User: The target is a thioredoxin from Paenibacillus: MAIEEQTEREWLAREKAPREAVFFFTPLCGTCKIGLRMLEIAQAAGADVPIAKININYAPELRDAWRIASVPALVLVRDGEPEQAEYAMRSVDTLYRLLQTFSSS

The starting design is a nanobody: QVQLVETGGGLVQPGGSLRLSCTASGFTFSDYIMRWVRQAPGKGLEWLSGILPTTGDGTYADSVKGRFTISRDNAKNTLYLQMNSLQPDDTAVYFCAAILVYYDGGIAYLGEEEYWGQGTQVTVSS

Predicted structure:
């Protein structure tokens, strides 16, 4: 399962999964690159929550509606509504457990 | 040389249980993501479960959640799949697979190669 970049418009227009996530980033953000790699490893280990990445510079509606404070941000989305925003890209293990718990809830 | 060898398959009645083992050699097992994947007759590959290089809880496909449990023993270079409440639709060849996780400059990376075992047959039939 690949983490594909989507525009805000594409994401808003798409039918939503019961559980999915959005990773907000900017292109020159080093901690965003580290977080994204952690998410890729978590997916390889079986965290099967679909993840889209969105450049927050071009996502003013989601940024404002979801009150995204900074990047990187991993937002867990249930039935199209944000449930939790995680800003700390602490470790592969931490993100894996976060996604695993969300997928099972 | 890298090897993954699955054992523990066989014929079991519906509702029964089996425990599969996957023994690894030729690489540092504790550095690898491990997965279980199956292929039913005439079907494509279906991912079932995965587990990080550290011990801990795994993840599961919806089709096996609650019935199957993945675990690993890094001291024994062995991956396990406990399969309970087996049904005819679980009939398949079961494979284990391994993907390296390595660190460079504190950043985690996935290896380019995925290693596979030869598979073990599980048949659920009365």
């Amino acid at each position: 399962m690949a983490i594909e970049e989507q525009t805000e418009r594409e994401w808003l227009a798409r039918e939503k999964a019961p559980r999915e996530a959005v990773f907000f980033f900017t292109p020159l953000c080093g901690t965003c690159k580290i977080g994204l790699r952690m998410l890729e490893i978590a997916q390889a280990a079986g965290a099967d929550v679909p993840i889209a990445k969105i450049n927050i510079n071009y996502a003013p509606e989601l940024r404002d509606a979801w009150r995204i404070a900074s990047v990187p941000a991993l937002v867990l989305v249930r039935d199209g509504e944000p449930e939790q925003a995680e800003y700390a890209m602490r470790s592969v293990d931490t993100l894996y457990r976060l996604l695993q718990t969300f997928s099972s809830s | 040389q890298v090897q993954l060898v699955e054992t523990g398959g066989g014929l079991v009645q519906p509702g029964g249980s089996l425990r599969l083992s996957c023994t690894a050699s030729g690489f540092t097992f504790s550095d690898y993501i491990m997965r279980w994947v199956r292929q039913a007759p005439g079907k494509g590959l279906e991912w079932l479960s995965g587990i990080l290089p550290t011990t801990g809880d795994g993840t599961y496909a919806d089709s096996v959640k609650g019935r199957f449990t993945i675990s690993r023993d890094n001291a024994k270079n062995t991956l396990y799949l406990q399969m309970n409440s087996l049904q005819p639709d679980d009939t398949a060849v079961y494979f284990c697979a391994a993907i390296l996780v390595y660190y460079d400059g504190g950043i985690a990376y996935l290896g380019e190669e995925e290693y596979w075992g030869q598979g073990t047959q599980v048949t659920v039939s009365s």

How does it sit on the target?

Model: It lies against two helices and an adjoining loop. With each chain numbered sequentially, binder I33 in CDR1 rests on target A44 and A45, R35 hydrogen-bonds to the target's A44 backbone, and framework W47 meets target G46. CDR2 gathers around target Y96, while CDR3 covers target R37, I41 and A44. All structures and outcomes here are computed, with no measurement behind them.

User: The first round makes T54N and G56D in the binder's CDR2. What happens?

Model: T54 only grazes target D93, and G56 has no steady contact. The pair is predicted to be deleterious, so the start remains the working design. The variant has no reliable pose, and the sparse original contacts do not explain why.

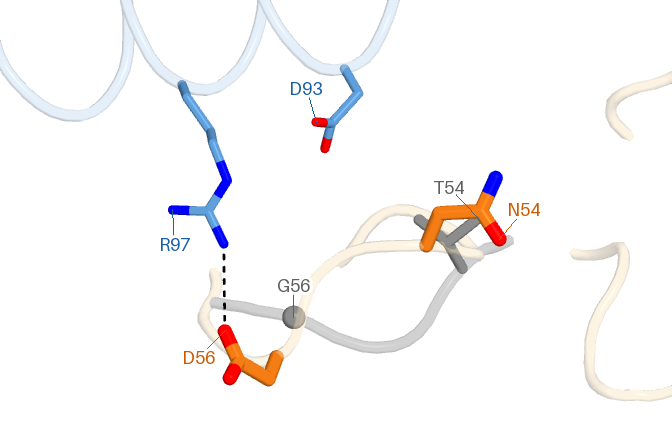
T54N and G56D near target D93 and R97, with old side chains gray, new ones orange and target residues blue. Dashes in these pictures mark polar contacts in a single prediction; the description keeps to bonds found in a majority of the models.

User: What about T59L with L110H?

Model: T59 hydrogen-bonds to target Y96 and the backbone of A45 and G46, and also touches Q100. In CDR3, L110 lies against target I41 and A44. This variant comes out behind in the prediction and cannot be placed confidently. Losing threonine's hydroxyl or putting a polar ring on a nonpolar patch could be responsible.

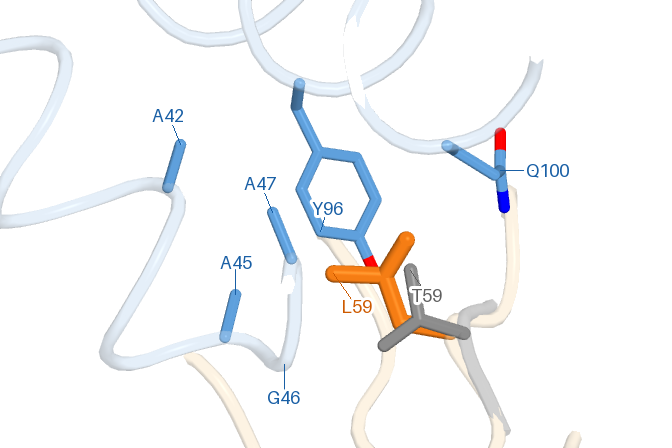
T59L overlaid on the earlier pose, with target A45, G46, Y96 and Q100.

User: And D57F with T59H?

Model: D57 in CDR2 just brushes target Y96 and Q100, while T59 makes the bonds already described. The prediction puts this pair far ahead, and it becomes the working design. F57 packs against target Y96, R97 and Q100. H59 contacts target G46, A47, Y96, L99 and Q100 and hydrogen-bonds to the Y96 backbone. Binder T55 gains contact with target D93, while G58 loses its backbone bond to target Q100. The two rings probably cover this helix more fully, though their shares cannot be separated.

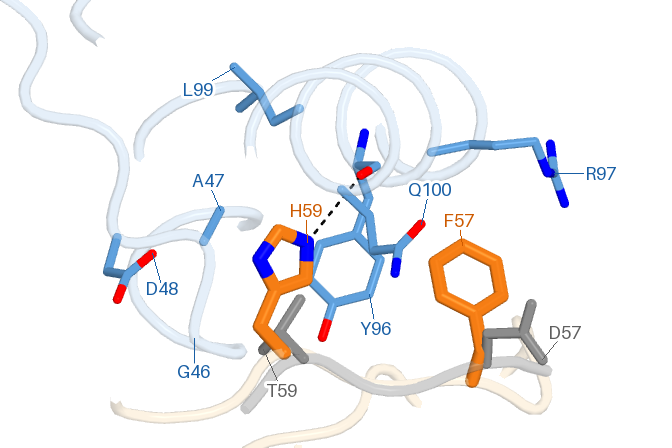
D57F and T59H with target G46, A47, Y96, R97, L99 and Q100.

User: How do I107F and A108M fare in CDR3?

Model: I107 touches target R37, and A108 touches target I41. Together the substitutions are predicted to be strongly deleterious. F107 adds target I34 and M108 adds target V92, but binder V101 loses its contact with target I41. The added bulk may disturb how the loop settles.

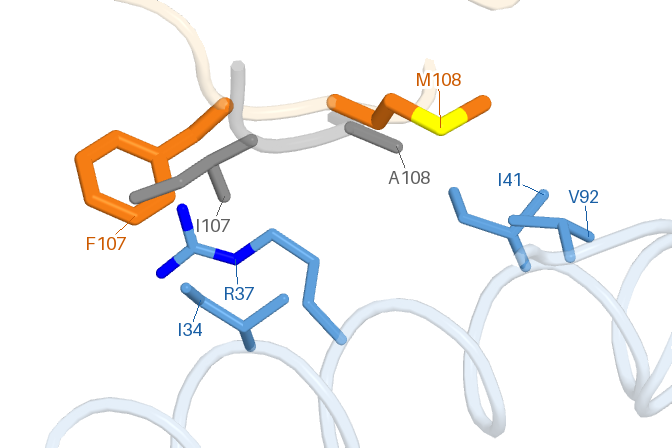
I107F and A108M with target I34, R37, I41 and V92.

User: What does T54S with H59T do?

Model: In the working design, T54 hydrogen-bonds to target D93, and H59 spans the target's loop and Y96 helix. The pair comes out behind in the prediction. S54 scarcely reaches D93, and T59 recovers its earlier bonds but lacks histidine's contacts with target A47 and L99. Either loss could matter.

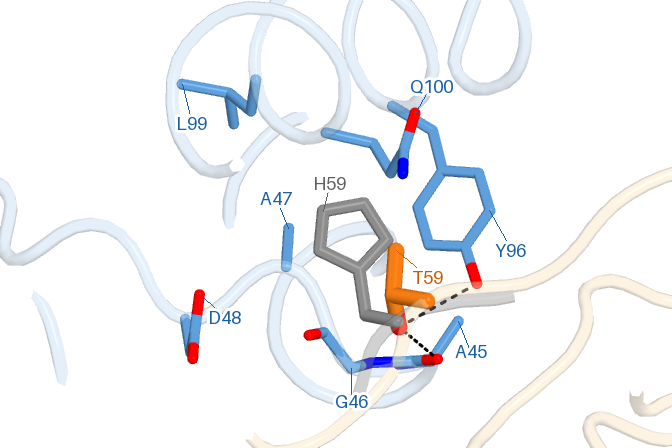
H59T with target A45, G46, A47, Y96, L99 and Q100.

User: Next is G50W with A108M.

Model: G50 in CDR2 bonds through its backbone to target Y96, and A108 rests on target I41. The predicted effect is strongly deleterious, with no dependable pose. Tryptophan may not fit where the backbone approaches so closely, although methionine could also contribute.

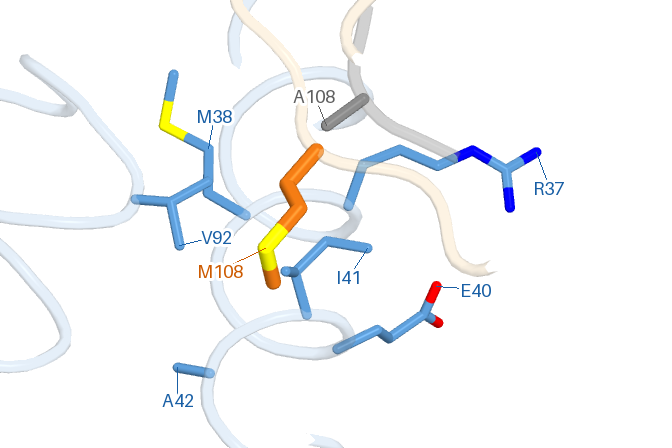
A108M overlaid on the earlier pose, with target R37, M38, I41 and V92.

User: What about L110I alone?

Model: L110 packs against target I41 and A44. Its isomer comes out far behind in the prediction, and the complex has no well-defined arrangement. Hydrophobicity hardly changes, so shape is the likely issue: isoleucine branches nearer the backbone and may not sit as leucine does.

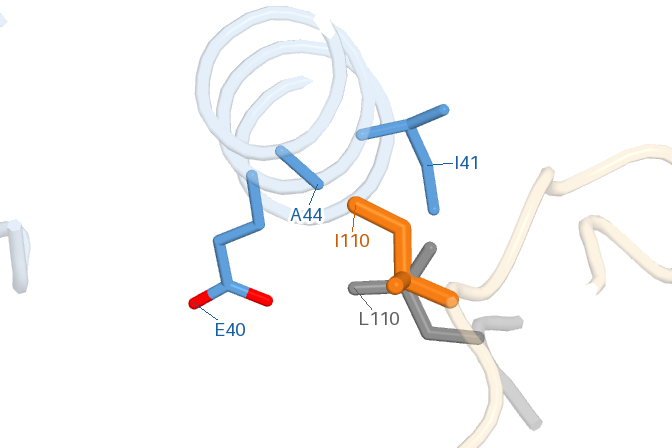
L110I overlaid on the earlier pose, with target E40, I41 and A44.

User: And Y32H in CDR1?

Model: Y32 makes no lasting contact with the target. The substitution is predicted to be neutral and is not kept. H32 also stays off the interface, which probably explains the tolerance, although binder A108 loses its packing against target I41.

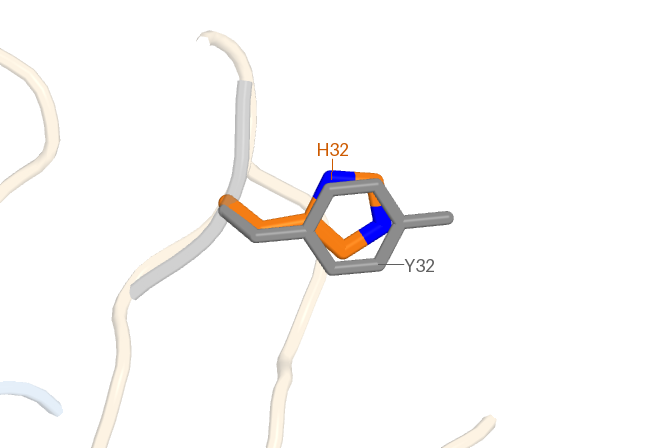
Y32H, with no target residue close enough to be drawn.

User: How does F57M with I107W turn out?

Model: F57 lies on target Y96, R97 and Q100, and I107 on target R37. In the prediction this pair falls far behind, without a trustworthy pose. Methionine gives up a flat packing face and tryptophan may crowd CDR3, but the round does not distinguish these explanations.

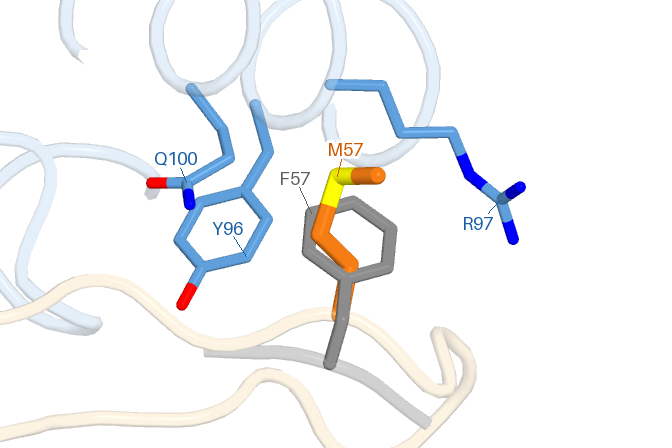
F57M with target Y96, R97 and Q100.

User: What follows from T54R?

Model: T54 hydrogen-bonds to target D93. Arginine is neutral in the prediction, so threonine stays. R54 finds no steady partner despite the nearby acid, and binder T55 also loses contact with D93. Those interactions therefore seem dispensable, which points toward H59T as the cost in the earlier T54S pair.

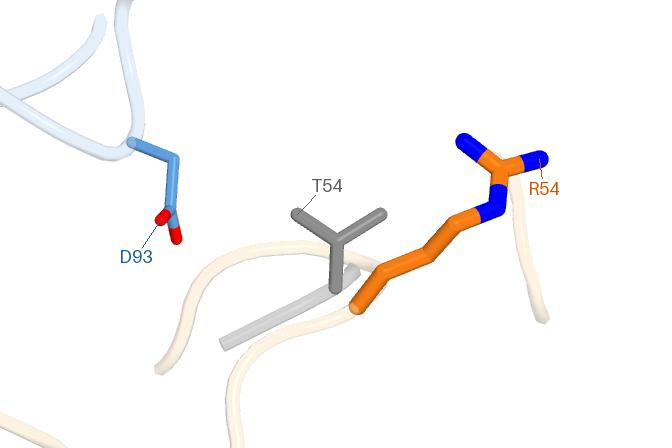
T54R beside target D93.

User: What about G50A with L52F?

Model: G50 has its backbone bond to target Y96, and L52 nestles among target A45, V92, D93 and Y96. The combination is predicted to be strongly deleterious, and no convincing pose emerges. Both substitutions add volume to a closely packed part of CDR2, so crowding is plausible.

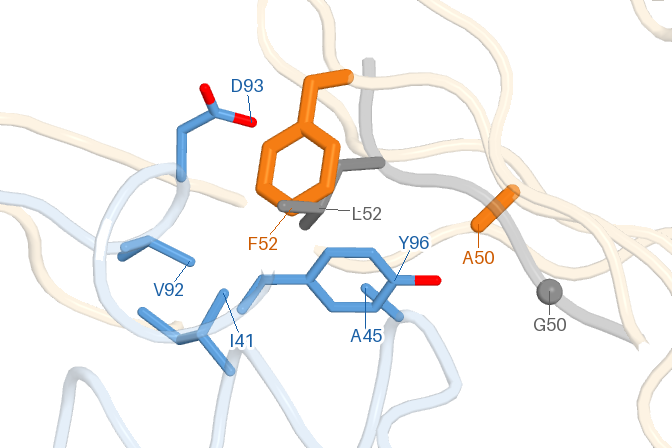
G50A and L52F with target I41, A45, V92, D93 and Y96.

User: And G50L with T54H?

Model: G50 bonds to target Y96, and T54 to target D93. This variant comes out far behind in the prediction, its placement uncertain. Since position 54 tolerates arginine, leucine at 50 is the likelier cause, though this round does not isolate it.

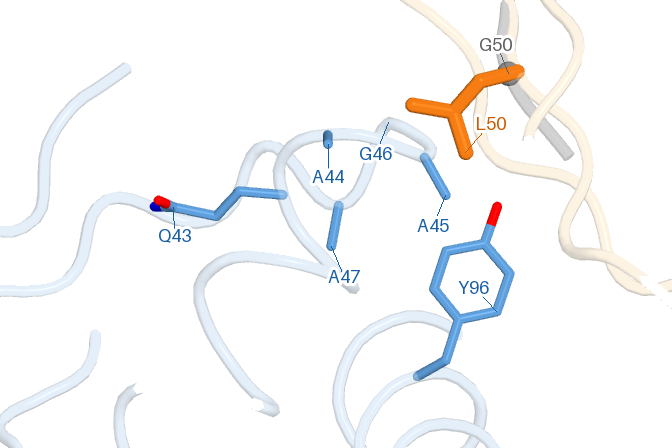
G50L overlaid on the earlier pose, with target A44, A45, G46 and Y96.

User: What do R35Y and I51L do?

Model: R35 hydrogen-bonds to the backbone of target A44, and I51 shares a backbone-to-backbone bond with target A45. A strongly deleterious effect is predicted, with no settled pose. Tyrosine may be unable to reproduce arginine's bond, or leucine may shift the CDR2 backbone.

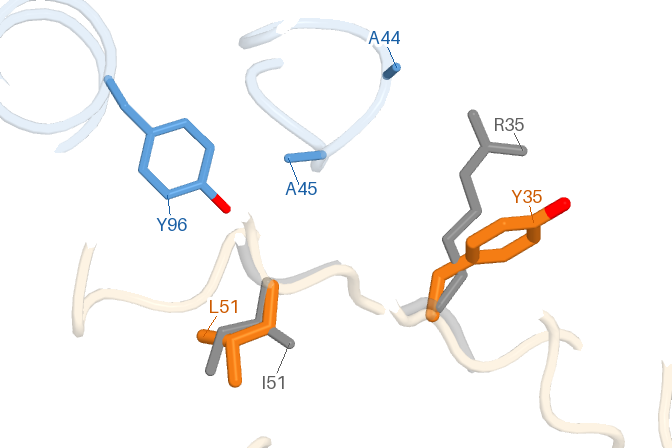
R35Y and I51L overlaid on the earlier pose, with target A44, A45 and Y96.

User: Next is T55A with G56D.

Model: T55 touches target D93 and Y96, while G56 has no regular partner. The pair is predicted to be beneficial and joins the working design. D56 forms a salt bridge with target R97, A55 only skims Y96, and binder T54 loses its bond to D93. The charge pairing may outweigh those losses. However, G56D also appears in the unfavorable first round, so its value may depend on its neighbors.

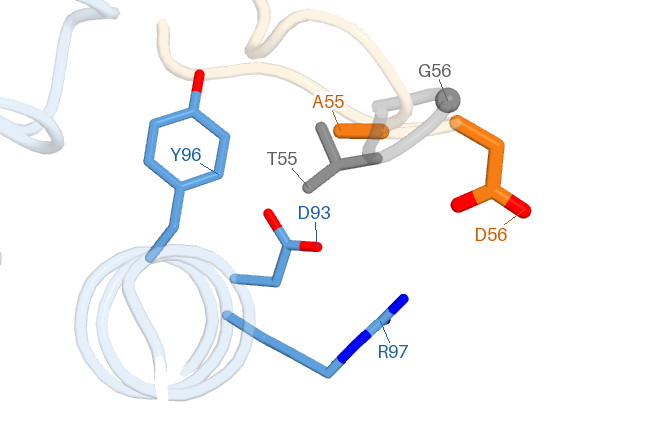
T55A and G56D with target D93, Y96 and R97.

User: How does F57E fare?

Model: F57 covers target Y96, R97 and Q100. Glutamate comes out behind in the prediction. It makes only glancing contact with Y96 and Q100 and no salt bridge to R97. Binder T54 regains its bond to target D93 and A55 settles against target Y96, but these apparently cannot replace the ring's packing.

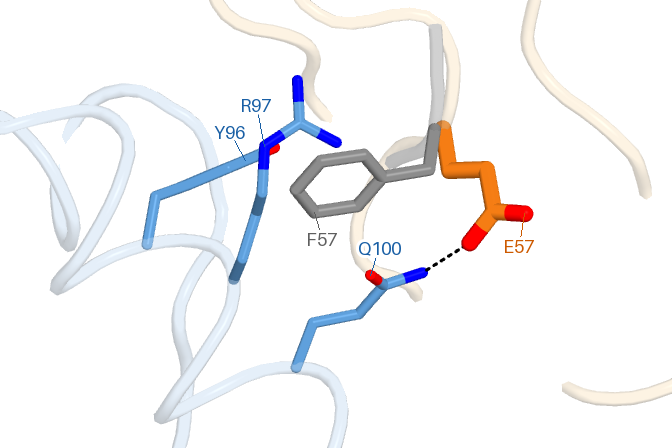
F57E with target Y96, R97 and Q100.

User: What about A108P?

Model: A108 now only grazes target R37, I41 and V92. Proline comes out ahead in the prediction and is carried forward. P108 packs against I41 and V92, and binder I107 gains contact with target I34. The compact ring may fill this nonpolar patch and stiffen CDR3 without the length of methionine.

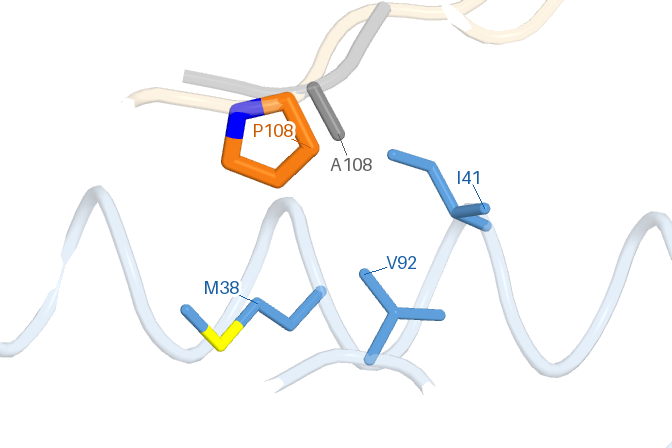
A108P with target M38, I41 and V92.

User: And R35N with Y109R?

Model: R35 bonds to the target's A44 backbone, and Y109 in CDR3 leans on target R37. These substitutions are predicted to be strongly deleterious, leaving the pose unresolved. Asparagine may be too short to make the bond, and arginine at 109 could face a like charge in R37.

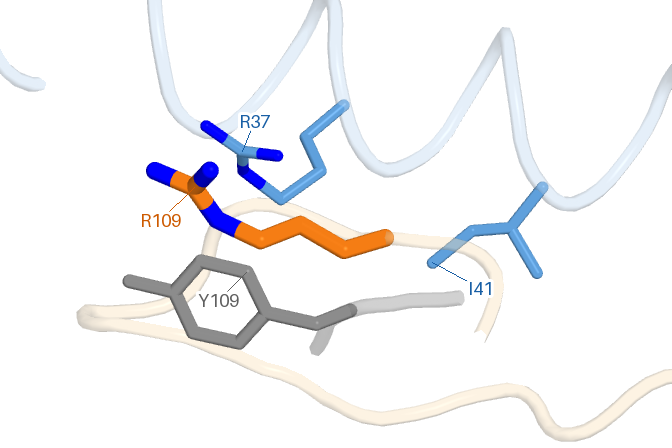
Y109R overlaid on the earlier pose, with target R37 and I41.

User: What does I107L do?

Model: I107 rests on target I34. The swap is predicted to be neutral, and isoleucine stays. Leucine keeps the same contact, suggesting that branching matters less here than at binder position 110.

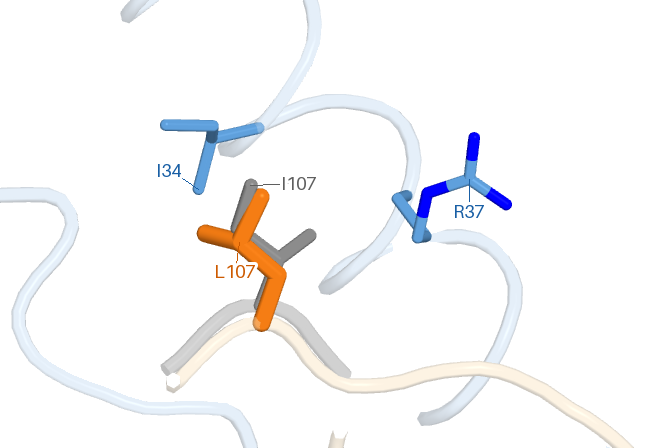
I107L with target I34 and R37.

User: How about G50L alone?

Model: G50 still bonds through its backbone to target Y96. Leucine lands far behind in the prediction, with no credible pose, so this substitution is enough by itself. Every variant with a side chain here fares poorly, which suggests a need for glycine's small size or backbone freedom.

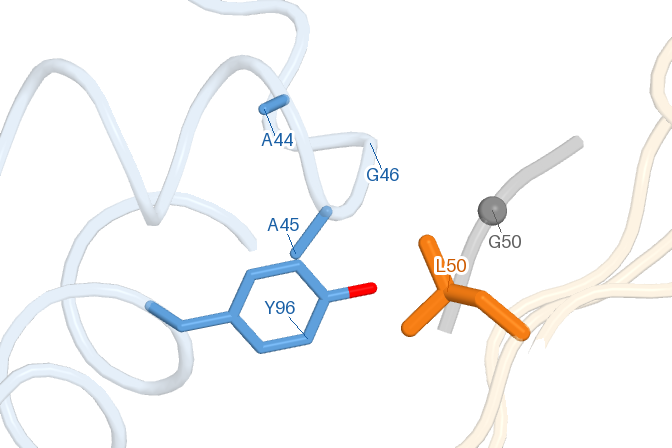
G50L with target A44, A45, G46 and Y96.

User: Which design is best overall?

Model: The working design carrying T55A, G56D, D57F, T59H and A108P comes out far ahead of the start in the prediction, with a confidently modelled interface.

Its sequence is: QVQLVETGGGLVQPGGSLRLSCTASGFTFSDYIMRWVRQAPGKGLEWLSGILPTADFGHYADSVKGRFTISRDNAKNTLYLQMNSLQPDDTAVYFCAAILVYYDGGIPYLGEEEYWGQGTQVTVSS

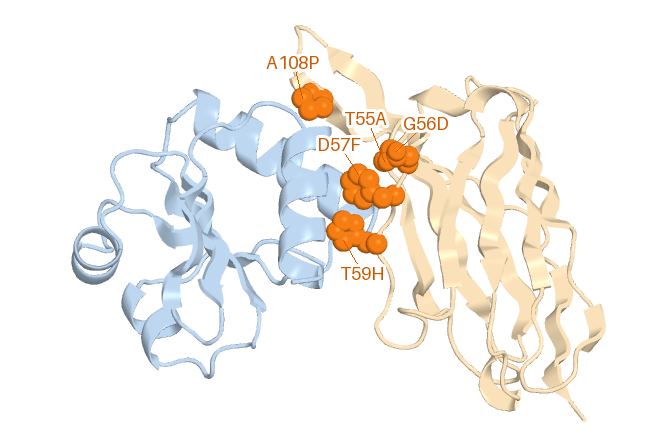
The final complex, with the target pale blue, the binder pale orange and side chains that differ from the start as orange spheres.

User: What does this target want from a binder?

Model: The predictions favor close packing around target Y96, with glycine at binder position 50, leucine at 52, phenylalanine at 57 and histidine at 59. Alanine at 55 with aspartate at 56 is favored as a pair, though the salt bridge to target R97 is not among the final model's steady contacts.

Along the target helix bearing I41, they favor modest nonpolar side chains on the binder: I33, V101, P108, L110, and isoleucine or leucine at 107. Binder R35 and Y109 appear worth keeping for the bond to target A44 and the packing on target R37, although both are changed only in pairs. Positions 32 and 54 look more forgiving.

The predictions argue against a side chain at 50, an acid at 57, isoleucine at 110, and bulky residues at 107 and 108 together.